Scientist: A phenylalanine sits among the many arginines of this site on the ribonuclease P protein component from Pseudomonadota. How does our 89-residue minibinder respond to swaps?

The target sequence: MISSDSSHQQRLRPSQRMHSARDFSACMQNGRRLNGALFRICVRFSSDPETPETPLARIGFAISRKVDKRAVVRNRLKRIAREMFRQHSDLLAGDYVVMAKTEAASADGQALRADLQRLLQRLSR

The starting binder, our first template: MEKREELLKKFNEEQEKIVDELAEEFGLDEIKVLAIDYQLDNIMYAIEDFDKEDLKLEYDLKVKDLKENGIELSEKAKEFLEELIREMQ

This is the structural model for those sequences.
Amino acid sequence: MISSDSSHQQRLRPSQRMHSARDFSACMQNGRRLNGALFRICVRFSSDPETPETPLARIGFAISRKVDKRAVVRNRLKRIAREMFRQHSDLLAGDYVVMAKTEAASADGQALRADLQRLLQRLSR
Amino acid sequence: MEKREELLKKFNEEQEKIVDELAEEFGLDEIKVLAIDYQLDNIMYAIEDFDKEDLKLEYDLKVKDLKENGIELSEKAKEFLEELIREMQ
Repeated sequence: MISSDSSHQQRLRPSQRMHSARDFSACMQNGRRLNGALFRICVRFSSDPETPETPLARIGFAISRKVDKRAVVRNRLKRIAREMFRQHSDLLAGDYVVMAKTEAASADGQALRADLQRLLQRLSR
Repeated sequence: MEKREELLKKFNEEQEKIVDELAEEFGLDEIKVLAIDYQLDNIMYAIEDFDKEDLKLEYDLKVKDLKENGIELSEKAKEFLEELIREMQ
């Protein structure tokens, strides 16, 4: 019998976070780019040549001050992206760096989540 | 959850200063600055989850990765982060 527990408060585990600055930079410079209306995701799948071996999807954020100089705005974007990543447990293994377009700074939360949902669905099994 | 919000506020106020000081001291380009800013975000996650062991782990991993890249946190930054760990019950 599968439990009916509907808890969705699965925290982002350390294994799901990028820890290497070199891997982060490599993903930004050499990753496959998927563009949404408000976000861009650079991704390096574990199956790609010369990529780090990782059994899971790992996430990082690159939200530049060029998007908004206010840290509270950038942290809101990061928080929303992290929440969406937590909800997509079936992402293909690899490194994911989420970037924001300048339009994201003034977008409402529903628009931000919808854009990320569409991008992440393309990256799921 | 008042302690969690207190620690998050302290961290958020200091994070940008830590990144700026490292960028200036070590001559970091924009990509490296973004990478280090994200590495500090991992500490924010541990505070949000209110998980002291995760916070200590993320701090240790940050110090290790920075050192592997030739970067050292200032003593002031280290003391600030270590105090956050001590303040979390």

Colleague: Every structure here, and every verdict on binding, is computed rather than measured. Swapped positions are always the binder's, and the residues they touch are the target's.

Scientist: Take L to F at position 34 and Y to R at position 38. In helix 2, L34 rests on A62 and S64, and Y38 on M18 and F24. Could this weaken the interaction?

Colleague: Yes, it likely does. F34 finds no stable partner and R38 keeps only F24, suggesting poorer coverage of the hydrophobic patch.

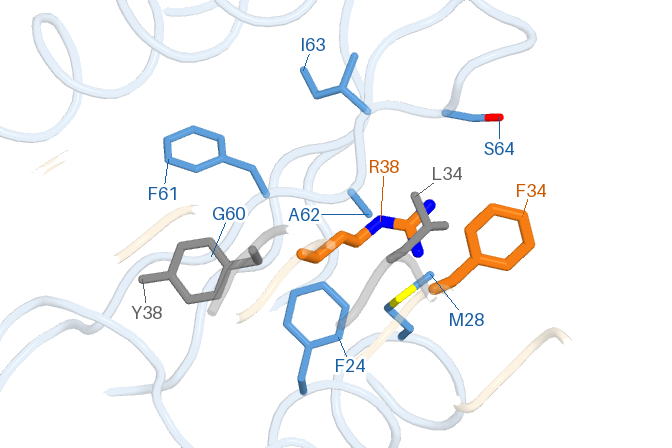
Y to R at 38 and L to F at 34 near target F24, M28 and A62, with old side chains gray, new ones orange and target residues blue. These views use one predicted model apiece and draw its polar contacts as dashes; some don't hold up in repeat predictions, and the text doesn't count them.

Scientist: Next, L to Y at 34, Y to I at 38, N to M at 42 and E to D at 58. N42 bonds to the M18 backbone, and E58 to R17 and H19. If built, would this beat the template?

Colleague: Probably not; it should fall short. No reliable binding arrangement emerges, so I can't single out a swap.

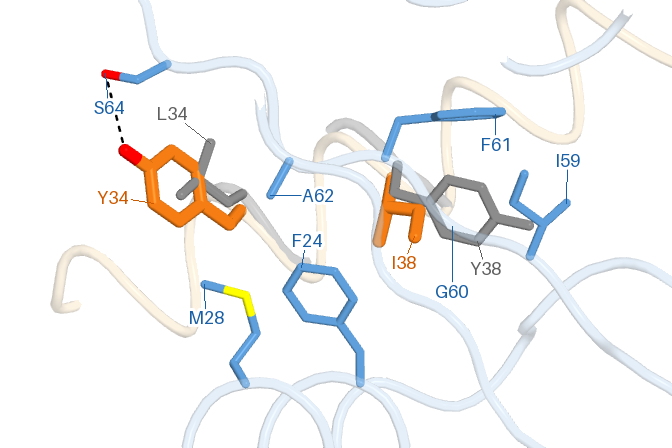
Y to I at 38 and L to Y at 34, with target F24, M28 and F61.

Scientist: E to M at 16, with E to D at 68? E16 forms a salt bridge with R65, while E68 has no steady partner. Is the target bound less tightly?

Colleague: No, about equally in the prediction. M16 still lies against R65, and binder D20 keeps its own bridge there, perhaps making that charge dispensable.

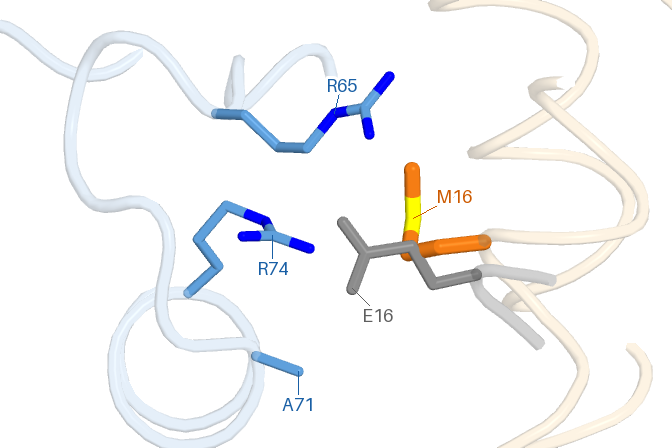
E to M at 16, with target R65 and R74.

Scientist: Consider N to R at 12, V to A at 33, L to F at 34 and Y to F at 45. N12 grazes N75, V33 has no lasting contact, L34 meets A62 and S64, and Y45 meets L12, R17, F61 and R82. Is the binder improved?

Colleague: It appears so, and this becomes the template. F34 now reaches F24 and M28 as well, and F45 lies against F61, K78 and R82. Better hydrophobic burial is plausible, though the swaps share the credit.

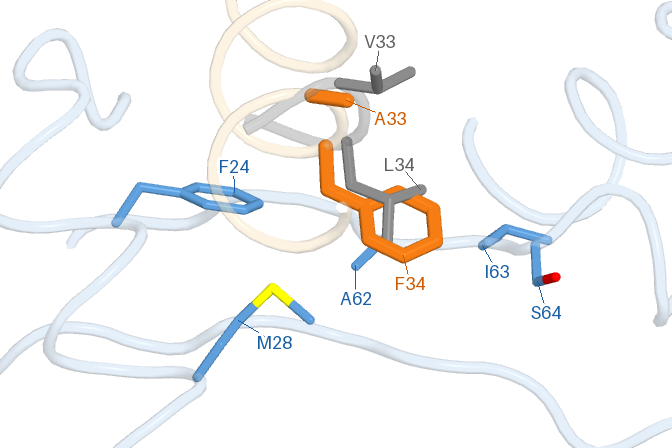
L to F at 34 and V to A at 33, with target F24, M28 and A62.

Scientist: Now E to W at 16, D to E at 20, A to L at 35 and Y to H at 38. Both acids pair with R65, and A35 touches A21 and F24. Y38 now spans M18, F24 and I59 through F61, with backbone hydrogen bonds. Gain or loss?

Colleague: A large predicted loss, with no trustworthy placement of the binder. Leucine may crowd alanine's space, but any of the swaps could contribute.

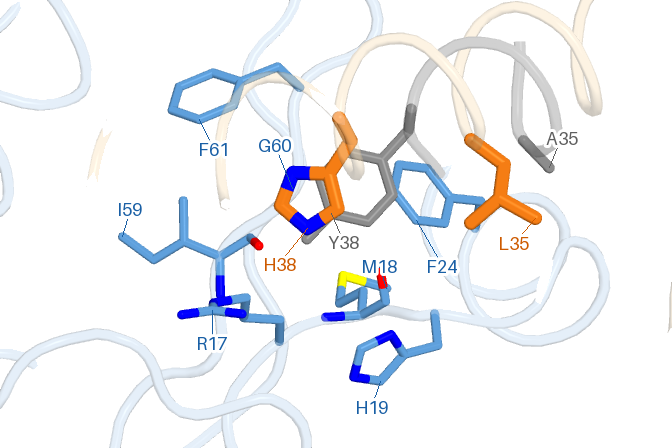
Y to H at 38 and A to L at 35, with target M18, F24 and F61.

Scientist: Try R to D at 12, E to D at 16 and F to D at 45. R12 brushes N75, E16 bridges to R65 and R74, and F45 contacts F61, K78 and R82. Could binding weaken?

Colleague: Yes, it likely does. D16 keeps its bridges, D12 pairs with R79, and D45 with R17 and R82, but the F61 contact goes. Extra charge pairs apparently don't replace aromatic packing.

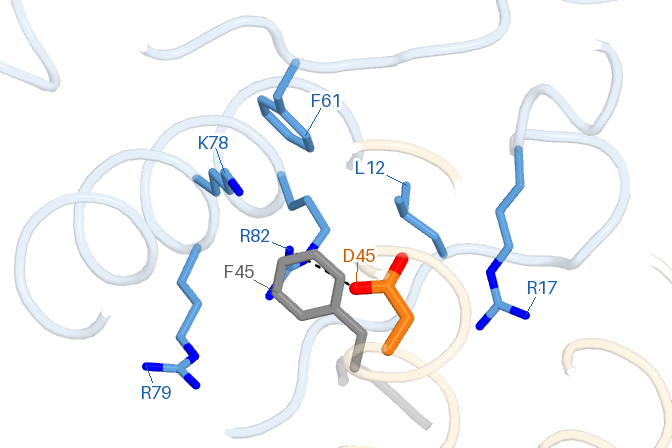
F to D at 45, with target R17, F61 and R82.

Scientist: What about Y to R at 38 alone, replacing the ring that spans M18, F24 and the strand around G60? Would that outdo the template?

Colleague: Probably not; it should bind less well. R38 bonds to the M18 and H19 backbones but loses I59 and F61, so it seems to fill this spot less completely.

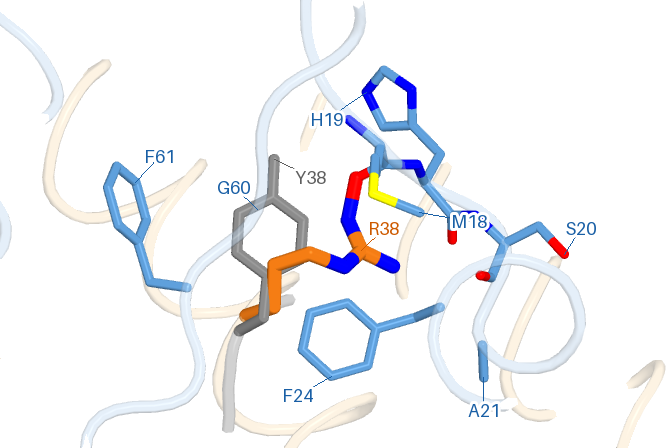
Y to R at 38, with target M18, H19 and F24.

Scientist: D41 forms a salt bridge with K78. Is the target held less tightly after D to W at 41?

Colleague: Yes, as modelled. W41 leans on N75 and K78, but probably cannot repay the lost charge pairing.

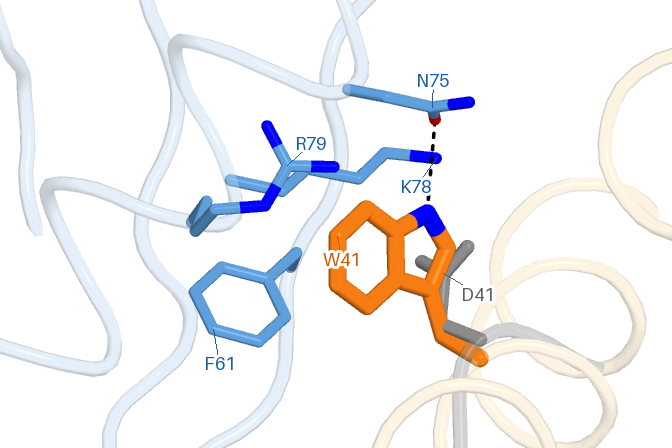
D to W at 41, with target N75 and K78.

Scientist: Take E to D at 5, K to M at 32 and L to I at 84. Only K32 approaches the target, skimming A21 and S25. Does this improve the binder?

Colleague: It appears to, and all three enter the template. M32 settles against A21, while the others stay out of contact. Shedding a positive charge near this basic target may help, though that swap isn't isolated.

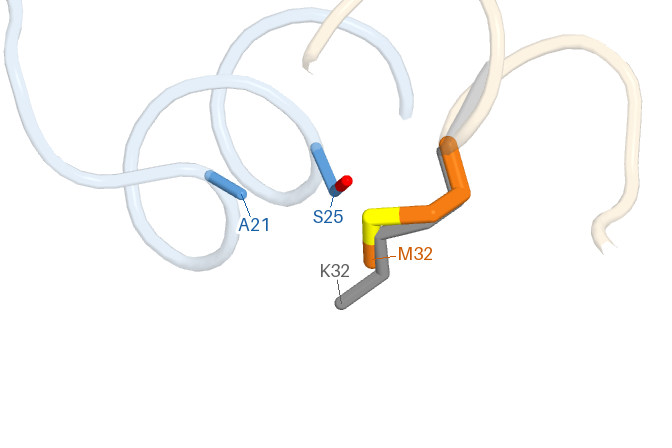
K to M at 32, with target A21 and S25.

Scientist: Then I to V at 31, D to Q at 49 and D to E at 54. I31 covers S25, M28 and Q29, D49 touches R11 and pairs with R82, and D54 pairs with R17. Gain or loss?

Colleague: A predicted loss. V31 and E54 keep their partners, while Q49 loses the R82 bridge. Binder E48 picks that up, so the contacts leave the cause unclear.

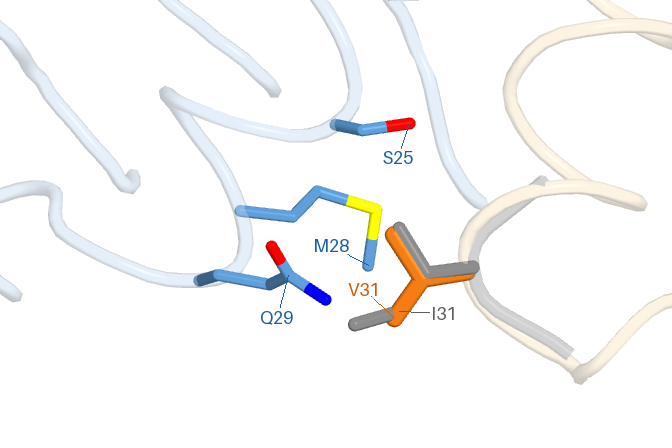
I to V at 31, with target S25, M28 and Q29.

Scientist: Could A to K at 35, Y to E at 38 and E to L at 58 weaken things? A35 and Y38 both touch F24, and E58 bridges to R17.

Colleague: Yes, likely by a lot, and no dependable complex emerges. Placing charges on the hydrophobic patch while removing a salt bridge may be too much.

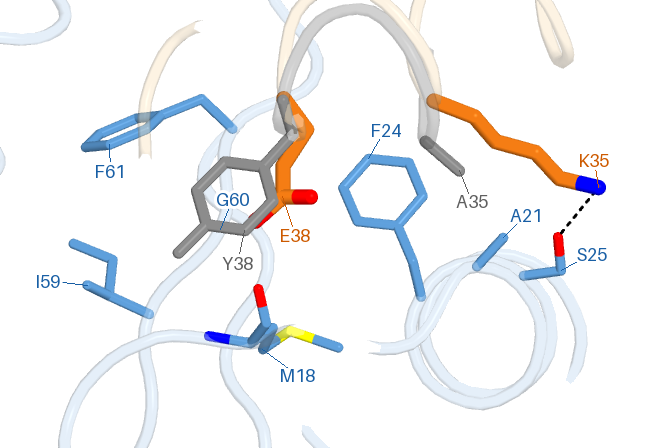
Y to E at 38 and A to K at 35, with target A21, F24 and F61.

Scientist: Suppose we build F to Y at 26, which has no steady contact, with Y to R at 38, on the patch around F24. Would it beat the template?

Colleague: Probably not; it should fall far short. R38 retains only F24, and binder I31 loses M28, suggesting a loosened helix 2.

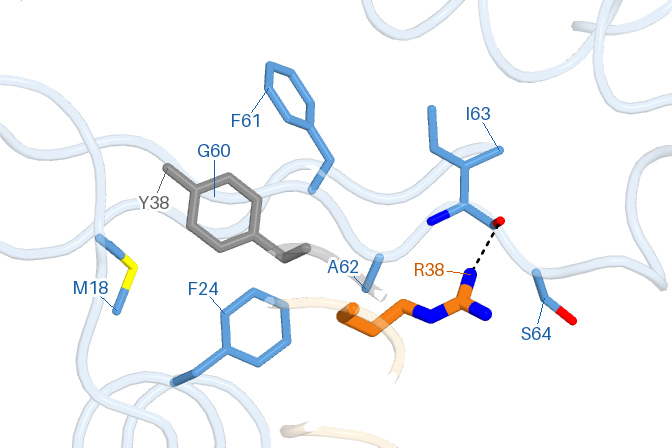
Y to R at 38, with target M18, F24 and F61.

Scientist: And Y to R at 38 alone on this template, where tyrosine bonds to the M18 and I59 backbones? Is binding less tight?

Colleague: Yes, much less, by prediction. R38 touches F24 and A62 but sits near K78, which loses its bridge to binder D37. Repulsion may contribute here.

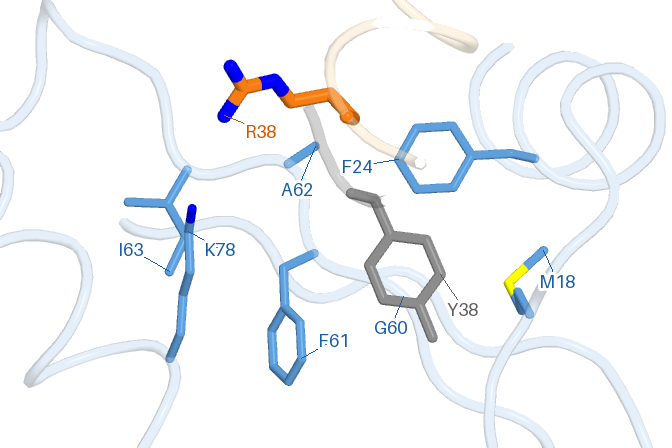
Y to R at 38, with target F24, A62 and K78.

Scientist: Next are F to I at 34, Y to H at 38, D to Q at 54 and N to L at 69. Both rings contact F24, D54 pairs with R17, and N69 grazes A21 and R22. Any improvement?

Colleague: It appears not; modelled binding worsens sharply. I34 loses S64, H38 bonds to backbone but covers less, and Q54 gives up the bridge. These losses probably add up.

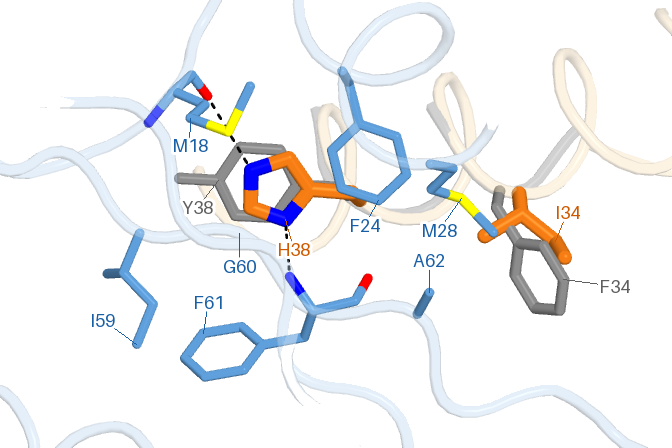
Y to H at 38 and F to I at 34, with target F24, M28 and F61.

Scientist: D37 pairs with K78, and Y38 lies across M18, F24 and F61. Is D to N at 37 with Y to R at 38 a gain or a loss?

Colleague: An expected loss. N37 has no lasting partner, and R38 again approaches K78, so attraction seems to give way to repulsion.

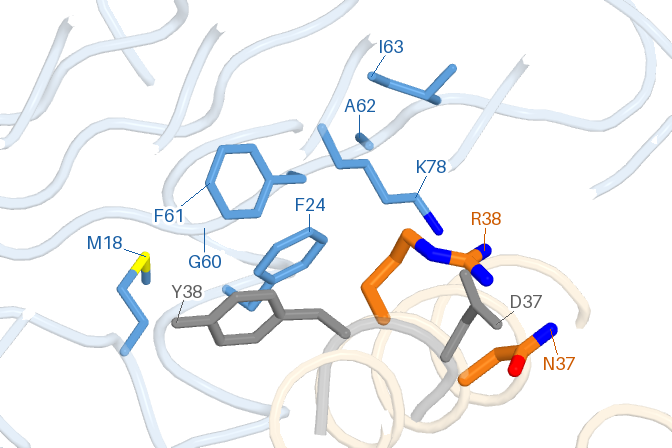
Y to R at 38 and D to N at 37, with target F24, A62 and K78.

Scientist: In helix 3, D65 rests on S20 and bonds to the A21 backbone. Could D to S at 65 weaken the interaction?

Colleague: Yes, likely severely. S65 only brushes H19, S20 and A21. Aspartate probably caps the start of that target helix, with a reach and charge serine lacks.

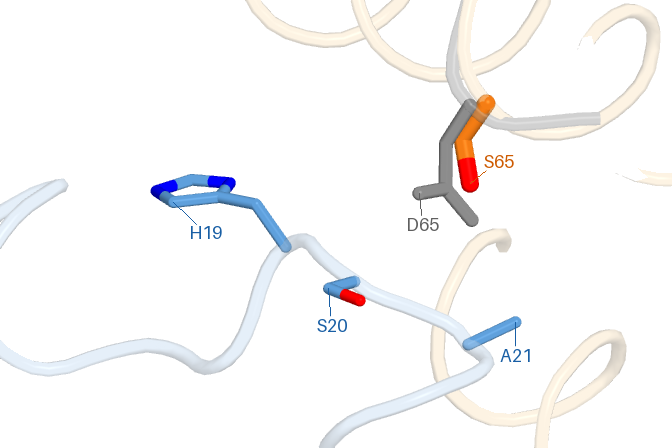
D to S at 65, with target H19, S20 and A21.

Scientist: K62 hydrogen-bonds to H19. Would a variant with K to A at 62 beat the template?

Colleague: Most likely, yes, and it becomes the template. Binder A62 makes no steady contact, but binder E58 now bonds to H19 and lies against it. Removing lysine may make room and reduce the charge repelling the target.

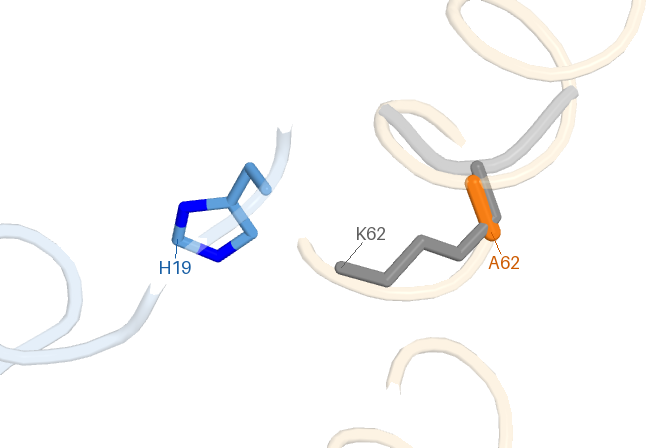
K to A at 62, with target H19.

Scientist: Try M to N at 1, away from the interface, with Y to R at 38, where the ring covers M18, F24 and I59 through F61. Is the target bound less tightly?

Colleague: Yes, according to the prediction. R38 bonds to the M18 and H19 backbones but leaves the strand, which probably costs packing.

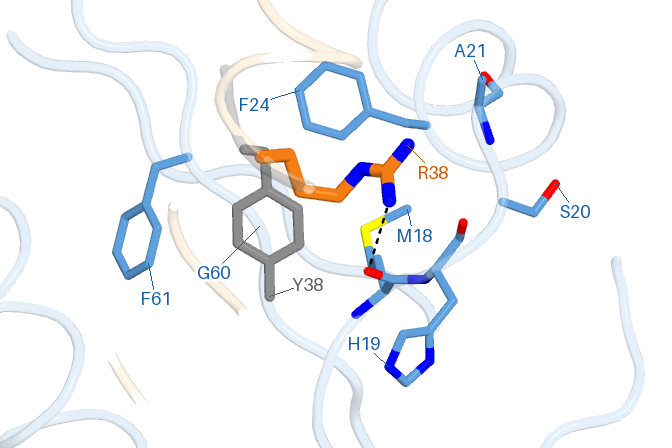
Y to R at 38, with target M18, H19 and F24.

Scientist: Now Y to R at 38 with Q to A at 39. Y38 covers that same patch, and Q39 bonds to the H19 backbone. Is the binder improved?

Colleague: It appears so, and both swaps are kept. R38 bonds to the M18 backbone and lies along M18, H19 and F24, while A39 makes no steady contact. Trimming glutamine may let arginine settle, but the contacts resemble the previous variant's, and A39 is never tried alone.

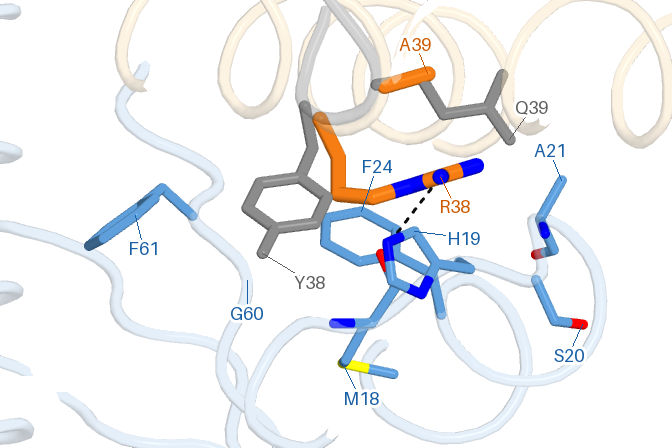
Y to R at 38 and Q to A at 39, with target M18, H19 and F24.

Scientist: Which design is best overall?

Colleague: That one, predicted to bind far better than the start, with a confidently modelled interface: MEKRDELLKKFREEQEKIVDELAEEFGLDEIMAFAIDRALDNIMFAIEDFDKEDLKLEYDLAVKDLKENGIELSEKAKEFLEEIIREMQ

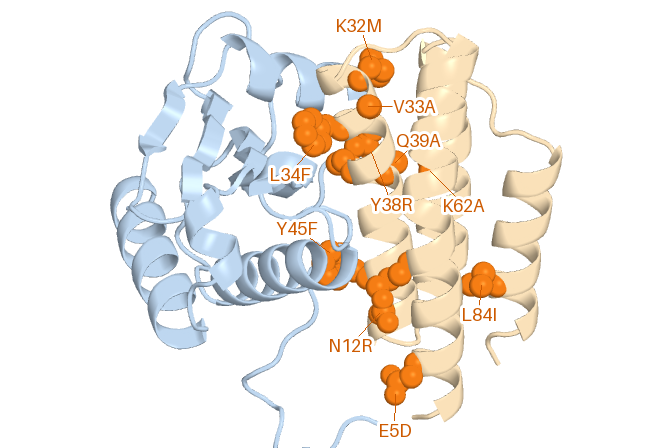
The final complex, with the target pale blue, the binder pale orange and side chains that differ from the start as orange spheres.

Scientist: So what does this target want?

Colleague: The predictions favor a hydrophobic face on helix 2: binder I31, F34 and a small A35 over target F24, M28 and their neighbors, and F45 against target F61. Around it they favor acids: binder D37 and D41 for target K78, D49 for R82, and D54 and E58 for R17. Binder D65, bonded to the target's A21 backbone, looks especially important, while alanine is preferred to lysine at 62.

They disfavor trading those acids for neutral residues, though position 16 tolerates methionine, and they disfavor acids in place of the rings at 38 and 45. Position 38 is best left as tyrosine unless arginine comes with alanine at 39, the only setting here in which it is predicted to help.